# A helical minibinder on glutathione peroxidase

Our starting design was a 67-residue minibinder with three helices, set against glutathione peroxidase from Sphingomonadales.

The target sequence: MVFSATRAQTPPPPVSAPAPASAVGKPAAKSAYDFTLTRIDGKPLPLSAYKGQVVLLVNTASFCGFTPQYEGLQKLQTAYQGKGFTVIGVPSGDFMSQEYDDNGKIKEFCDTKFGITFPMAEKAHVKGPQAIPLYRWAKAQIPAENEPKWNFHKFLIGKDGKVIAGFNSKVTPQSPELTGAIEKAIKA

The starting binder: NDEEDEEEYERISAEMQRIEDEMMGMSDEEQDEVEERYSEEDKRRFRRYFERLLQRLHRRRRRRRRR

Computed backbone of the complex, before any changes:
Amino acid sequence: MVFSATRAQTPPPPVSAPAPASAVGKPAAKSAYDFTLTRIDGKPLPLSAYKGQVVLLVNTASFCGFTPQYEGLQKLQTAYQGKGFTVIGVPSGDFMSQEYDDNGKIKEFCDTKFGITFPMAEKAHVKGPQAIPLYRWAKAQIPAENEPKWNFHKFLIGKDGKVIAGFNSKVTPQSPELTGAIEKAIKA
Amino acid sequence: NDEEDEEEYERISAEMQRIEDEMMGMSDEEQDEVEERYSEEDKRRFRRYFERLLQRLHRRRRRRRRR
């Protein structure tokens, strides 16, 4: 037989590329500021717009037992927004499909039921292989046991764009654990 | 009535939280398996009930405009 007909006809990525070492051609994201979300109204939401502020990043849902936490999150926004702080909400159906399919309905729900004034992203995936890049990056910055396991999980992101901590969904917005961490991050 | 709707909303939310606490201890795959056991009709029925309750609460909580 004159020809070797291995499976190399469709080249996988060049195998001689110094993949592990030269994968540093663009290194992993250094901070939250490398990411841009999409707002619930379709406009860009670059995290770099929040340089120098503390960010509480929360995956949310409209039909969850923890949905009343929207009220507490809004109270945090109102109390701290003038002090270099913002909440950012990321609606998701990843935990029991407890979210509308339509961003318009999500926005109406947040506006009319809870008077939410903090930025909201469009509905997104926050777990699994389809998770948006920000969530994949953020969970890699903390111990695995502190990654999002349900709706209303919270990442605290410092004024330098680094993840400080992840908080379980049961940690309420007014818990001393969370408010203390926020205040410490603001003063840092 | 406002108090009754508020109490019912909080009761339902607390009941859901207890169930969700159990699910939070599961892997992603285990959670997905649990979700598959609920029919789409059951999920829609619950969503509509929850939404109607919140609408009643919101209308009743609005500060008075003159009637």
């Amino acid at each position: 037989m004159v020809f070797s007909a291995t499976r190399a006809q469709t080249p996988p990525p060049p195998v001689s590329a110094p993949a592990p070492a030269s994968a540093v051609g663009k290194p992993a994201a250094k901070s939250a500021y490398d990411f841009t979300l999409t707002r619930i109204d379709g406009k860009p939401l670059p995290l770099s717009a929040y340089k120098g502020q503390v960010v509480l990043l929360v995956n949310t849902a409209s039909f969850c037992g923890f949905t009343p936490q929207y009220e507490g999150l809004q109270k945090l926004q109102t109390a701290y927004q003038g002090k270099g702080f913002t909440v950012i909400g990321v609606p998701s159906g990843d935990f029991m499909s407890q979210e509308y399919d339509d961003n318009g309905k999500i926005k109406e729900f947040c506006d009319t039921k809870f008077g939410i004034t903090f930025p909201m992203a469009e509905k997104a995936h926050v777990k699994g292989p389809q998770a948006i890049p920000l969530y994949r990056w953020a969970k890699a910055q903390i111990p695995a046991e502190n990654e999002p396991k349900w709706n209303f999980h919270k990442f605290l992101i410092g004024k330098d764009g680094k993840v400080i901590a992840g908080f379980n969904s049961k940690v309420t917005p007014q818990s001393p654990e969370l408010t203390g961490a926020i205040e410490k991050a603001i003063k840092a | 009535n406002d108090e009754e709707d508020e109490e019912e909303y909080e009761r339902i939310s607390a009941e859901m939280q207890r169930i969700e606490d159990e699910m939070m201890g599961m892997s992603d795959e285990e959670q997905d398996e649990v979700e598959e056991r609920y029919s789409e009709e059951d999920k829609r029925r619950f969503r509509r009930y929850f939404e109607r309750l919140l609408q009643r609460l919101h209308r009743r909580r609005r500060r008075r405009r003159r009637r």

Helix 1 lay across the target's G65, F66, P68 and W150. Helix 2 met the loops carrying M96, S97, K127 and K149, and helix 3 ran from F63 toward F109 and K113. None of these binders was made or tested, so every structure and binding effect here is a prediction.

Each variant was built on, and compared with, the best design so far. Substitutions always name binder residues.

## The W150 patch, the tail and the M96 loop

We began with E20R. The binder's glutamate lay against the target's W150 and hydrogen-bonded to it, to Q98 and to the G65 backbone. The predicted effect was positive, and R20 was carried forward. The arginine gave up those bonds and rested against F66 and W150, despite the like charge of K170 nearby. Elsewhere, the binder's D28 gained a salt bridge to the target's K139. A long cationic side chain may suit this aromatic patch better than a carboxylate.

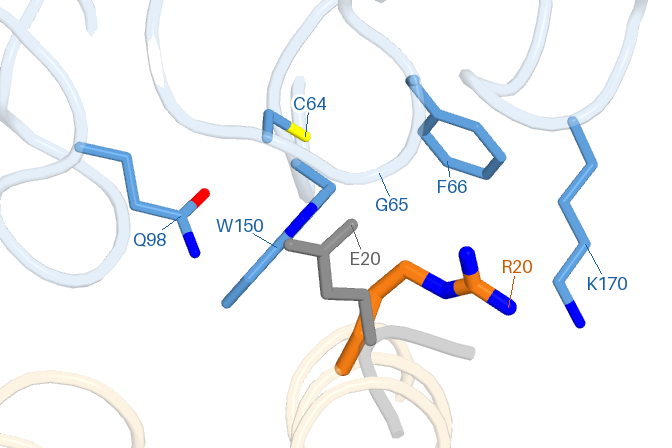
E20R near the target's F66, W150 and K170, with the old side chain gray, the new one orange and target residues blue. Throughout, dashed lines are the polar contacts of just the one model drawn; the text goes by what most predictions agree on, which may be fewer bonds.

Next came R66P, in the binder's tail, where the arginine had no lasting contact with the target. Its predicted effect was neutral, and it was set aside. Proline made no contact either, which probably explains the indifference.

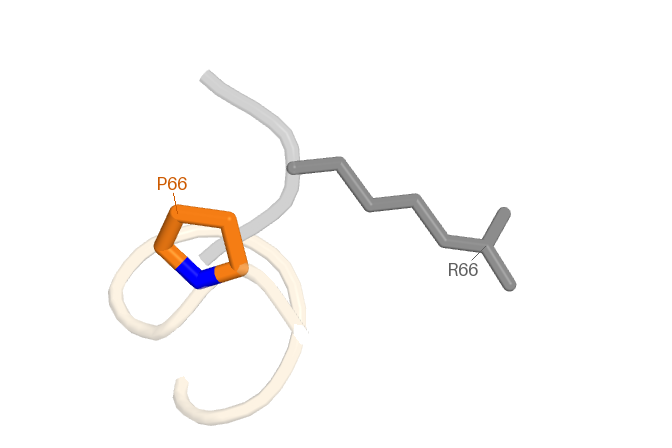
R66P, with the old binder overlaid on the new pose and no target residue close enough to draw.

E35F replaced a glutamate that touched the target's M96 and hydrogen-bonded to its backbone and to S97. Here the predicted effect was negative, so E35 stayed. Phenylalanine touched both residues, but its ring cannot supply those hydrogen bonds, and the D28 salt bridge also disappeared. This loop seems to want a polar partner.

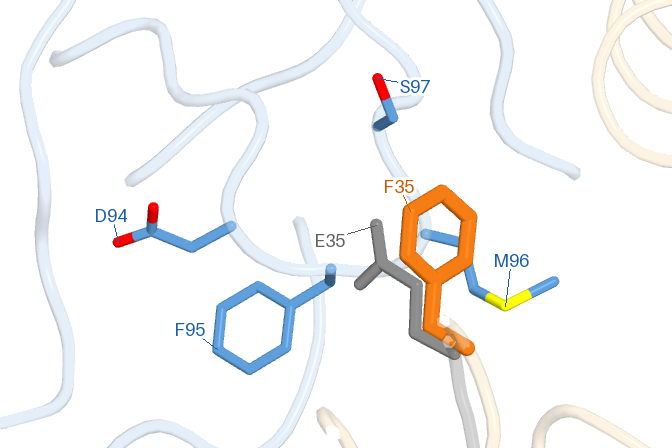
E35F beside the target's F95, M96 and S97.

H58L changed a histidine resting against the target's K113. Predicted binding was essentially unchanged, and we kept histidine. Leucine leaned on the same lysine, suggesting that either side chain could provide this contact.

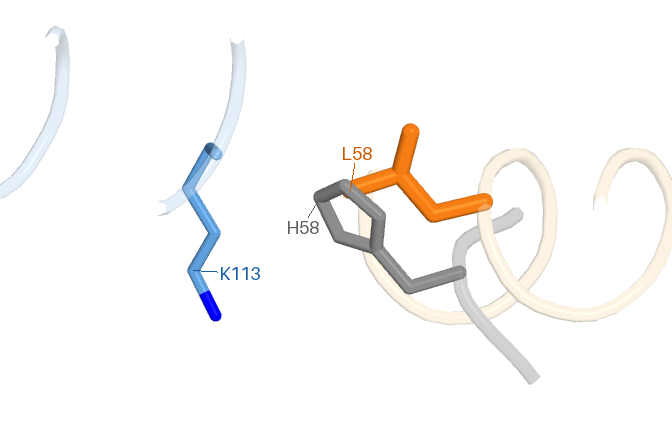
H58L beside the target's K113.

## Along the F63 and M96 loops

Then we had R20L/Q31V/E35P/R47K. R20 lay on the target's F66 and W150, while Q31 touched F95 and hydrogen-bonded to K127 and the K149 backbone. E35 held the M96 loop, and R47 touched F63 and bonded to the S97 backbone. The predicted effect was strongly negative, and the variant was discarded. No reliable bound structure emerged. Lost hydrogen bonds and a proline within a helix are plausible causes, though we cannot separate them.

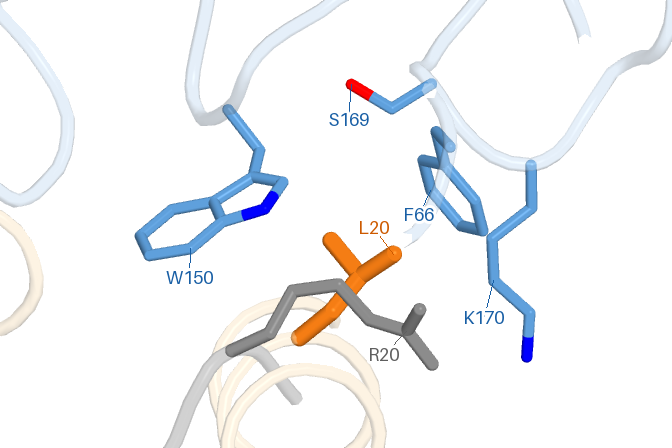
R20L near the target's F66, W150 and K170.

In M24F/F46Y/F50H/E51V, the binder's M24 had touched the target's K149, W150 and K170. F46 had met M96, F50 had covered F63 through G65, and E51 had touched F63. The set was neutral in its predicted effect and was not kept. F24 extended to N168 and S169, H50 bonded to the backbones of F63 and G65, V51 stayed on F63, and Y46 only grazed M96. Gains and losses may have cancelled.

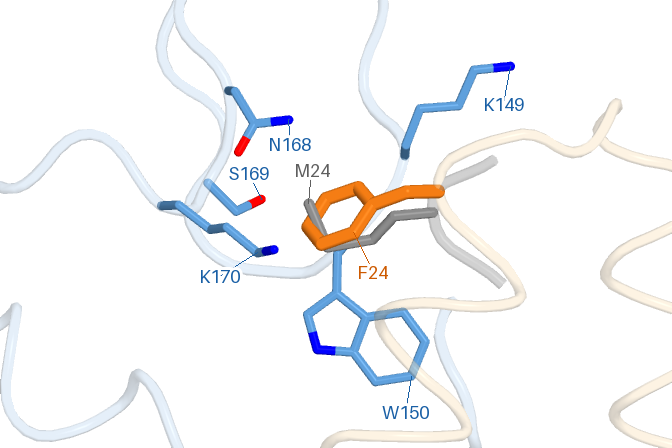
M24F among the target's K149, W150, N168, S169 and K170.

M26L/E36A/D42Q/F50T also involved the ring over F63 through G65. The binder's M26 bonded to the target's K149 through its own backbone, while E36 and D42 had no persistent partners. This combination had a positive predicted effect and became the best design so far. L26 kept the backbone bond, A36 and Q42 stayed free, and T50 touched F63 and C64. The binder's K43 now reached M96, and L54 reached P68. The smaller threonine may have let helix 3 settle, or removing negative charges may have helped; neither was examined alone.

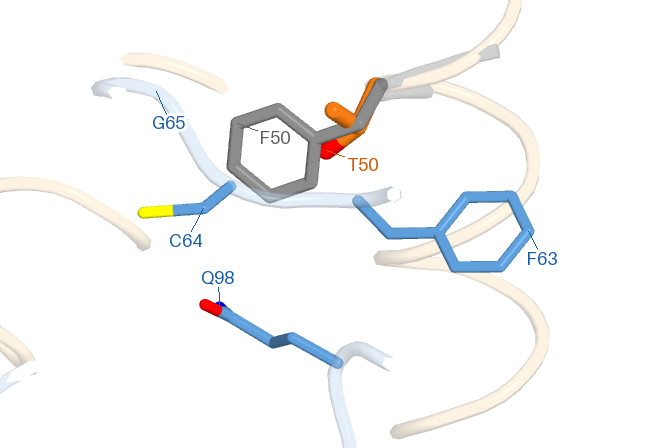
F50T beside the target's F63, C64 and G65.

With R20Q/K43F/T50L/Q55D, the old contacts were R20 on the target's F66 and W150, K43 on M96, and T50 on F63 and C64. Q55 had none that lasted. The predicted effect was sharply negative, so we kept none of these substitutions. The complex could not be modelled with confidence. Losing arginine from the aromatic patch is one candidate explanation among several.

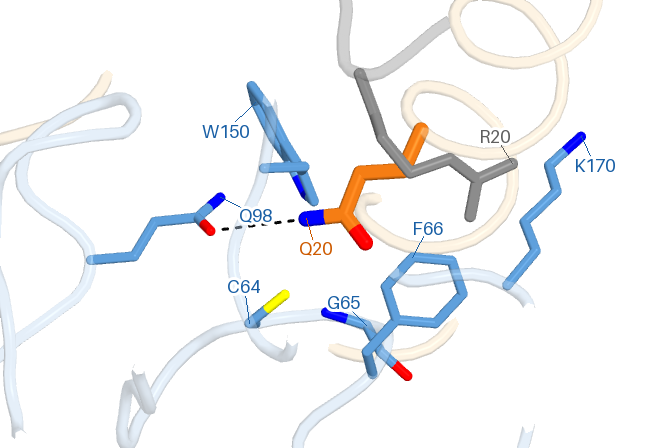
R20Q near the target's F66, Q98 and W150.

H58Q replaced a histidine that by now only brushed the target's K113. The predicted effect was negligible, and H58 remained. Glutamine formed a hydrogen bond to the K113 backbone, but at an exposed edge such a bond may do little more than replace one to water.

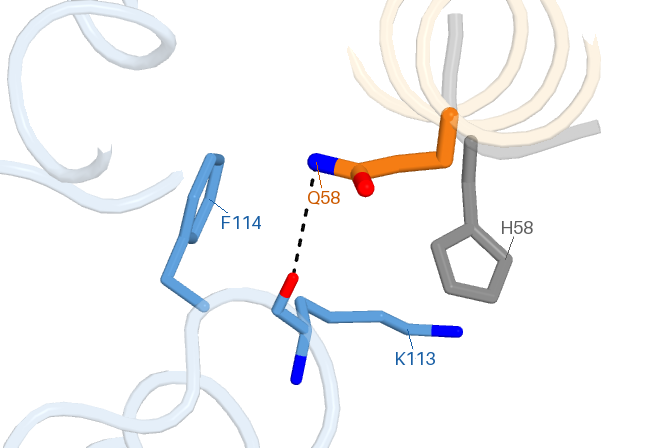
H58Q beside the target's K113 and F114.

## From the K127 loop to F109

M23R/L26M/E35Q/R61K involved M23, which lay against the target's M96 and W150, and L26, with its backbone bond to K149. E35 bonded to the M96 loop, and R61 formed a salt bridge with E71. A large negative effect was predicted, and the variant was dropped. It had no dependable placement on the target. Burying a charge at position 23 or neutralizing E35 could have been costly; M26 seems less suspect, having served in earlier designs.

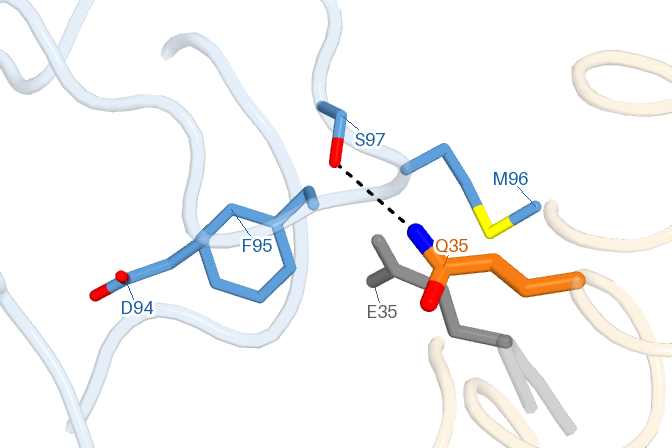
E35Q beside the target's F95, M96 and S97.

Now take M24E/D28N/K43Y/L54I. M24 touched the target's K149, W150 and K170, and D28 lay against K127, bonded to the G128 backbone and paired with K139. K43 met M96, and L54 sat against T67, P68 and F109. Together they had a strongly negative predicted effect and were not retained. The binding arrangement became uncertain. Possible reasons include a carboxylate beside W150, the loss of D28's charge and a differently branched side chain at 54.

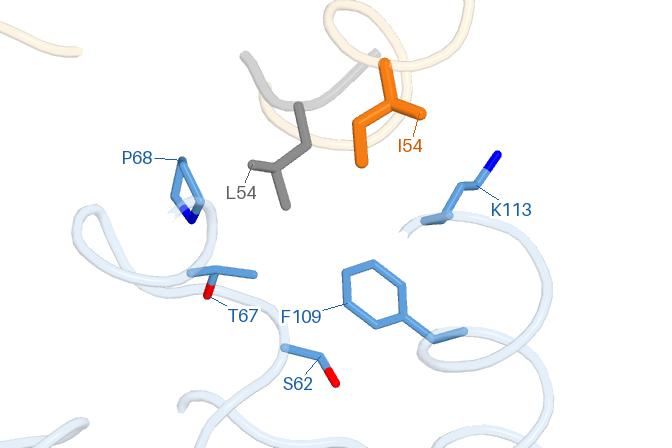
L54I near the target's T67, P68 and F109, overlaid on the earlier pose.

D28H/Q31V/E35N/L54F altered the binder's polar links to the target's G128 and K139, to K127 and K149, and to M96 and S97, along with the leucine against F109. The predicted effect was heavily negative, leaving the best design so far unchanged. No trustworthy complex was obtained. Helix 2 probably could not spare so many polar partners, although the bulkier F54 may have contributed.

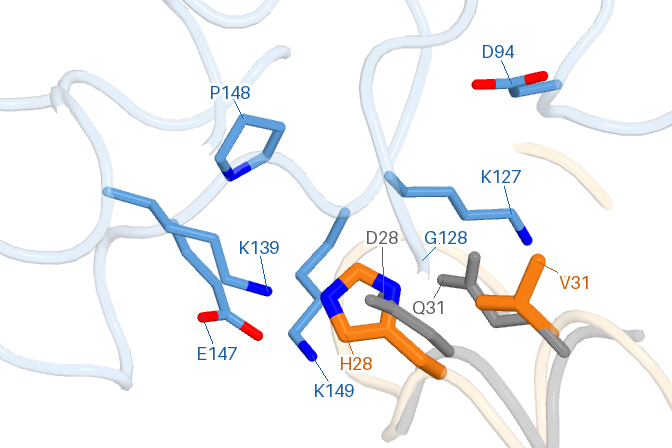
D28H and Q31V near the target's K127, G128, K139 and K149, overlaid on the earlier pose.

## Helix 3 and its neighbours

In Y9M/E51L/L57W/R66P, the binder's Y9 and R66 had no stable contacts, while E51 skimmed the target's F63 and L57 skimmed P68. The predicted effect was positive, and all four were carried forward. L51 settled against F63, and W57 spread across P68, E71 and F114. The binder's L54 and H58 also reached F114, while M9 and P66 remained free. Fuller nonpolar coverage by helix 3 is the likely reason, though no single substitution can claim it.

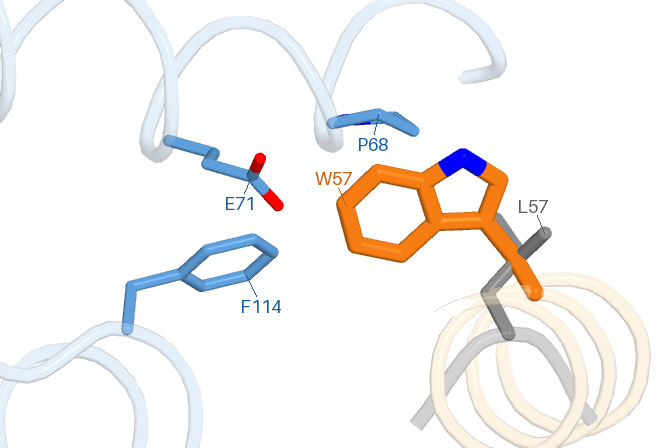
L57W beside the target's P68, E71 and F114.

I19N/Q31A/L51Y/L54R followed. I19 touched the target's M96, Q31 linked K127 and K149, L51 met F63, and L54 lay against P68, F109 and F114. This set was strongly negative in its predicted effect and was left behind. We had no credible bound structure to inspect. Arginine would put charge into a hydrophobic patch, and alanine cannot make glutamine's side-chain bonds, so either might have mattered.

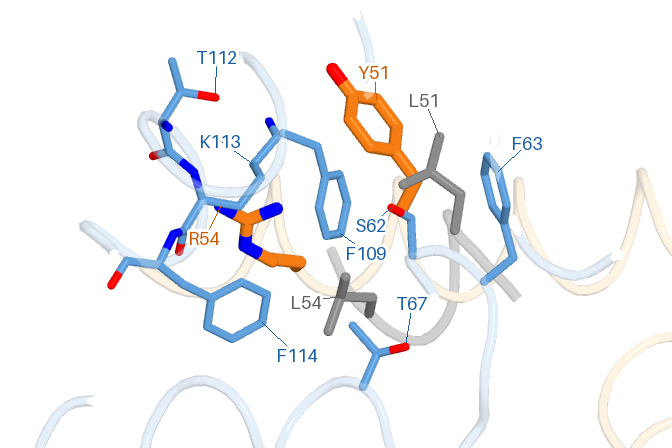
L54R and L51Y near the target's F63, F109 and F114, overlaid on the earlier pose.

For Q31I/E35Y/Y38R/L51Y, the starting contacts were Q31's bonds to the target's K127 and K149, E35's bonds to M96 and S97, Y38 against M96, and L51 against F63. The effect, as predicted, was large and negative, and nothing was kept. The binder's position was unresolved. Disrupting helix 2's hydrogen bonds would fit the earlier variants, but Y51 and R38 remain possible contributors.

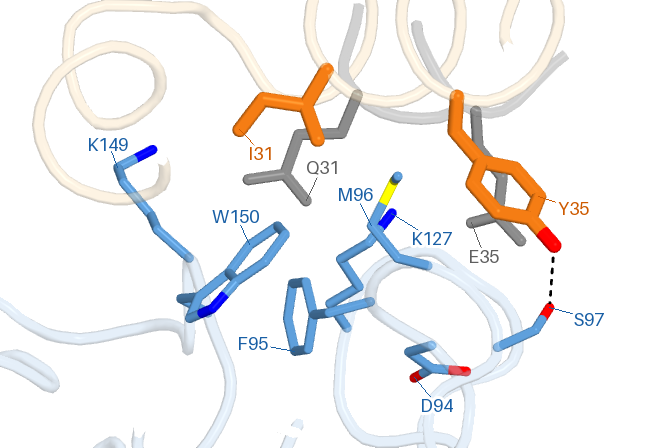
E35Y and Q31I near the target's M96, S97, K127 and K149.

R37Q changed a helix 2 arginine with no regular target contact. The predicted effect was neutral, so R37 stayed. Glutamine also remained free, and a new salt bridge between the binder's D28 and the target's K149 brought no evident benefit.

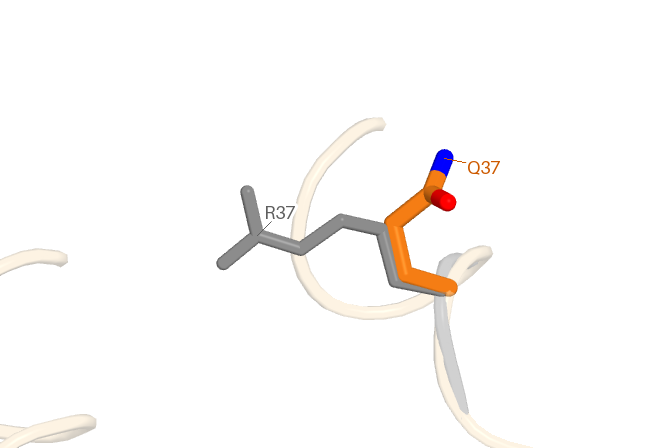
R37Q, with no target residue close enough to draw.

## The whole interface

The best design overall carried Y9M/E20R/M26L/E36A/D42Q/F50T/E51L/L57W/R66P. Its predicted binding was far better than that of the starting design, and its interface was modelled with confidence.

Its sequence: NDEEDEEEMERISAEMQRIRDEMMGLSDEEQDEVEARYSEEQKRRFRRYTLRLLQRWHRRRRRRRPR

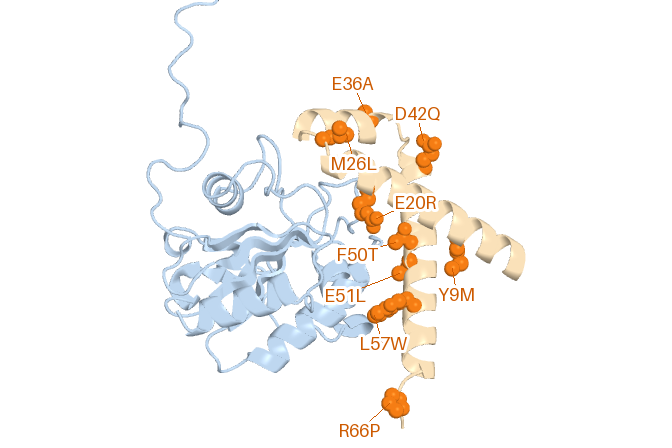
The final complex, with the target pale blue, the binder pale orange and side chains that differ from the start as orange spheres.

So what does this target want? On helix 1, the predictions favored arginine over glutamate at 20, against F66 and W150, with nonpolar M23 and M24 alongside. On helix 2, they favored keeping polar partners: D28 for G128 and K139, Q31 for K127 and K149, and E35 for M96 and S97. On helix 3, they favored small T50 and nonpolar L51 by F63, with R47 bonding to the S97 backbone and L54 and W57 covering the surface around P68 and F114. Position 58 tolerated different side chains, and substitutions at 37 and 66 made little difference alone.

The predictions argued against trading E35's hydrogen bonds for an aromatic ring. They also discouraged replacing R20, D28, Q31 or L54, or adding charge at 23 or 24, although those warnings rest on combined substitutions whose individual effects remain unknown.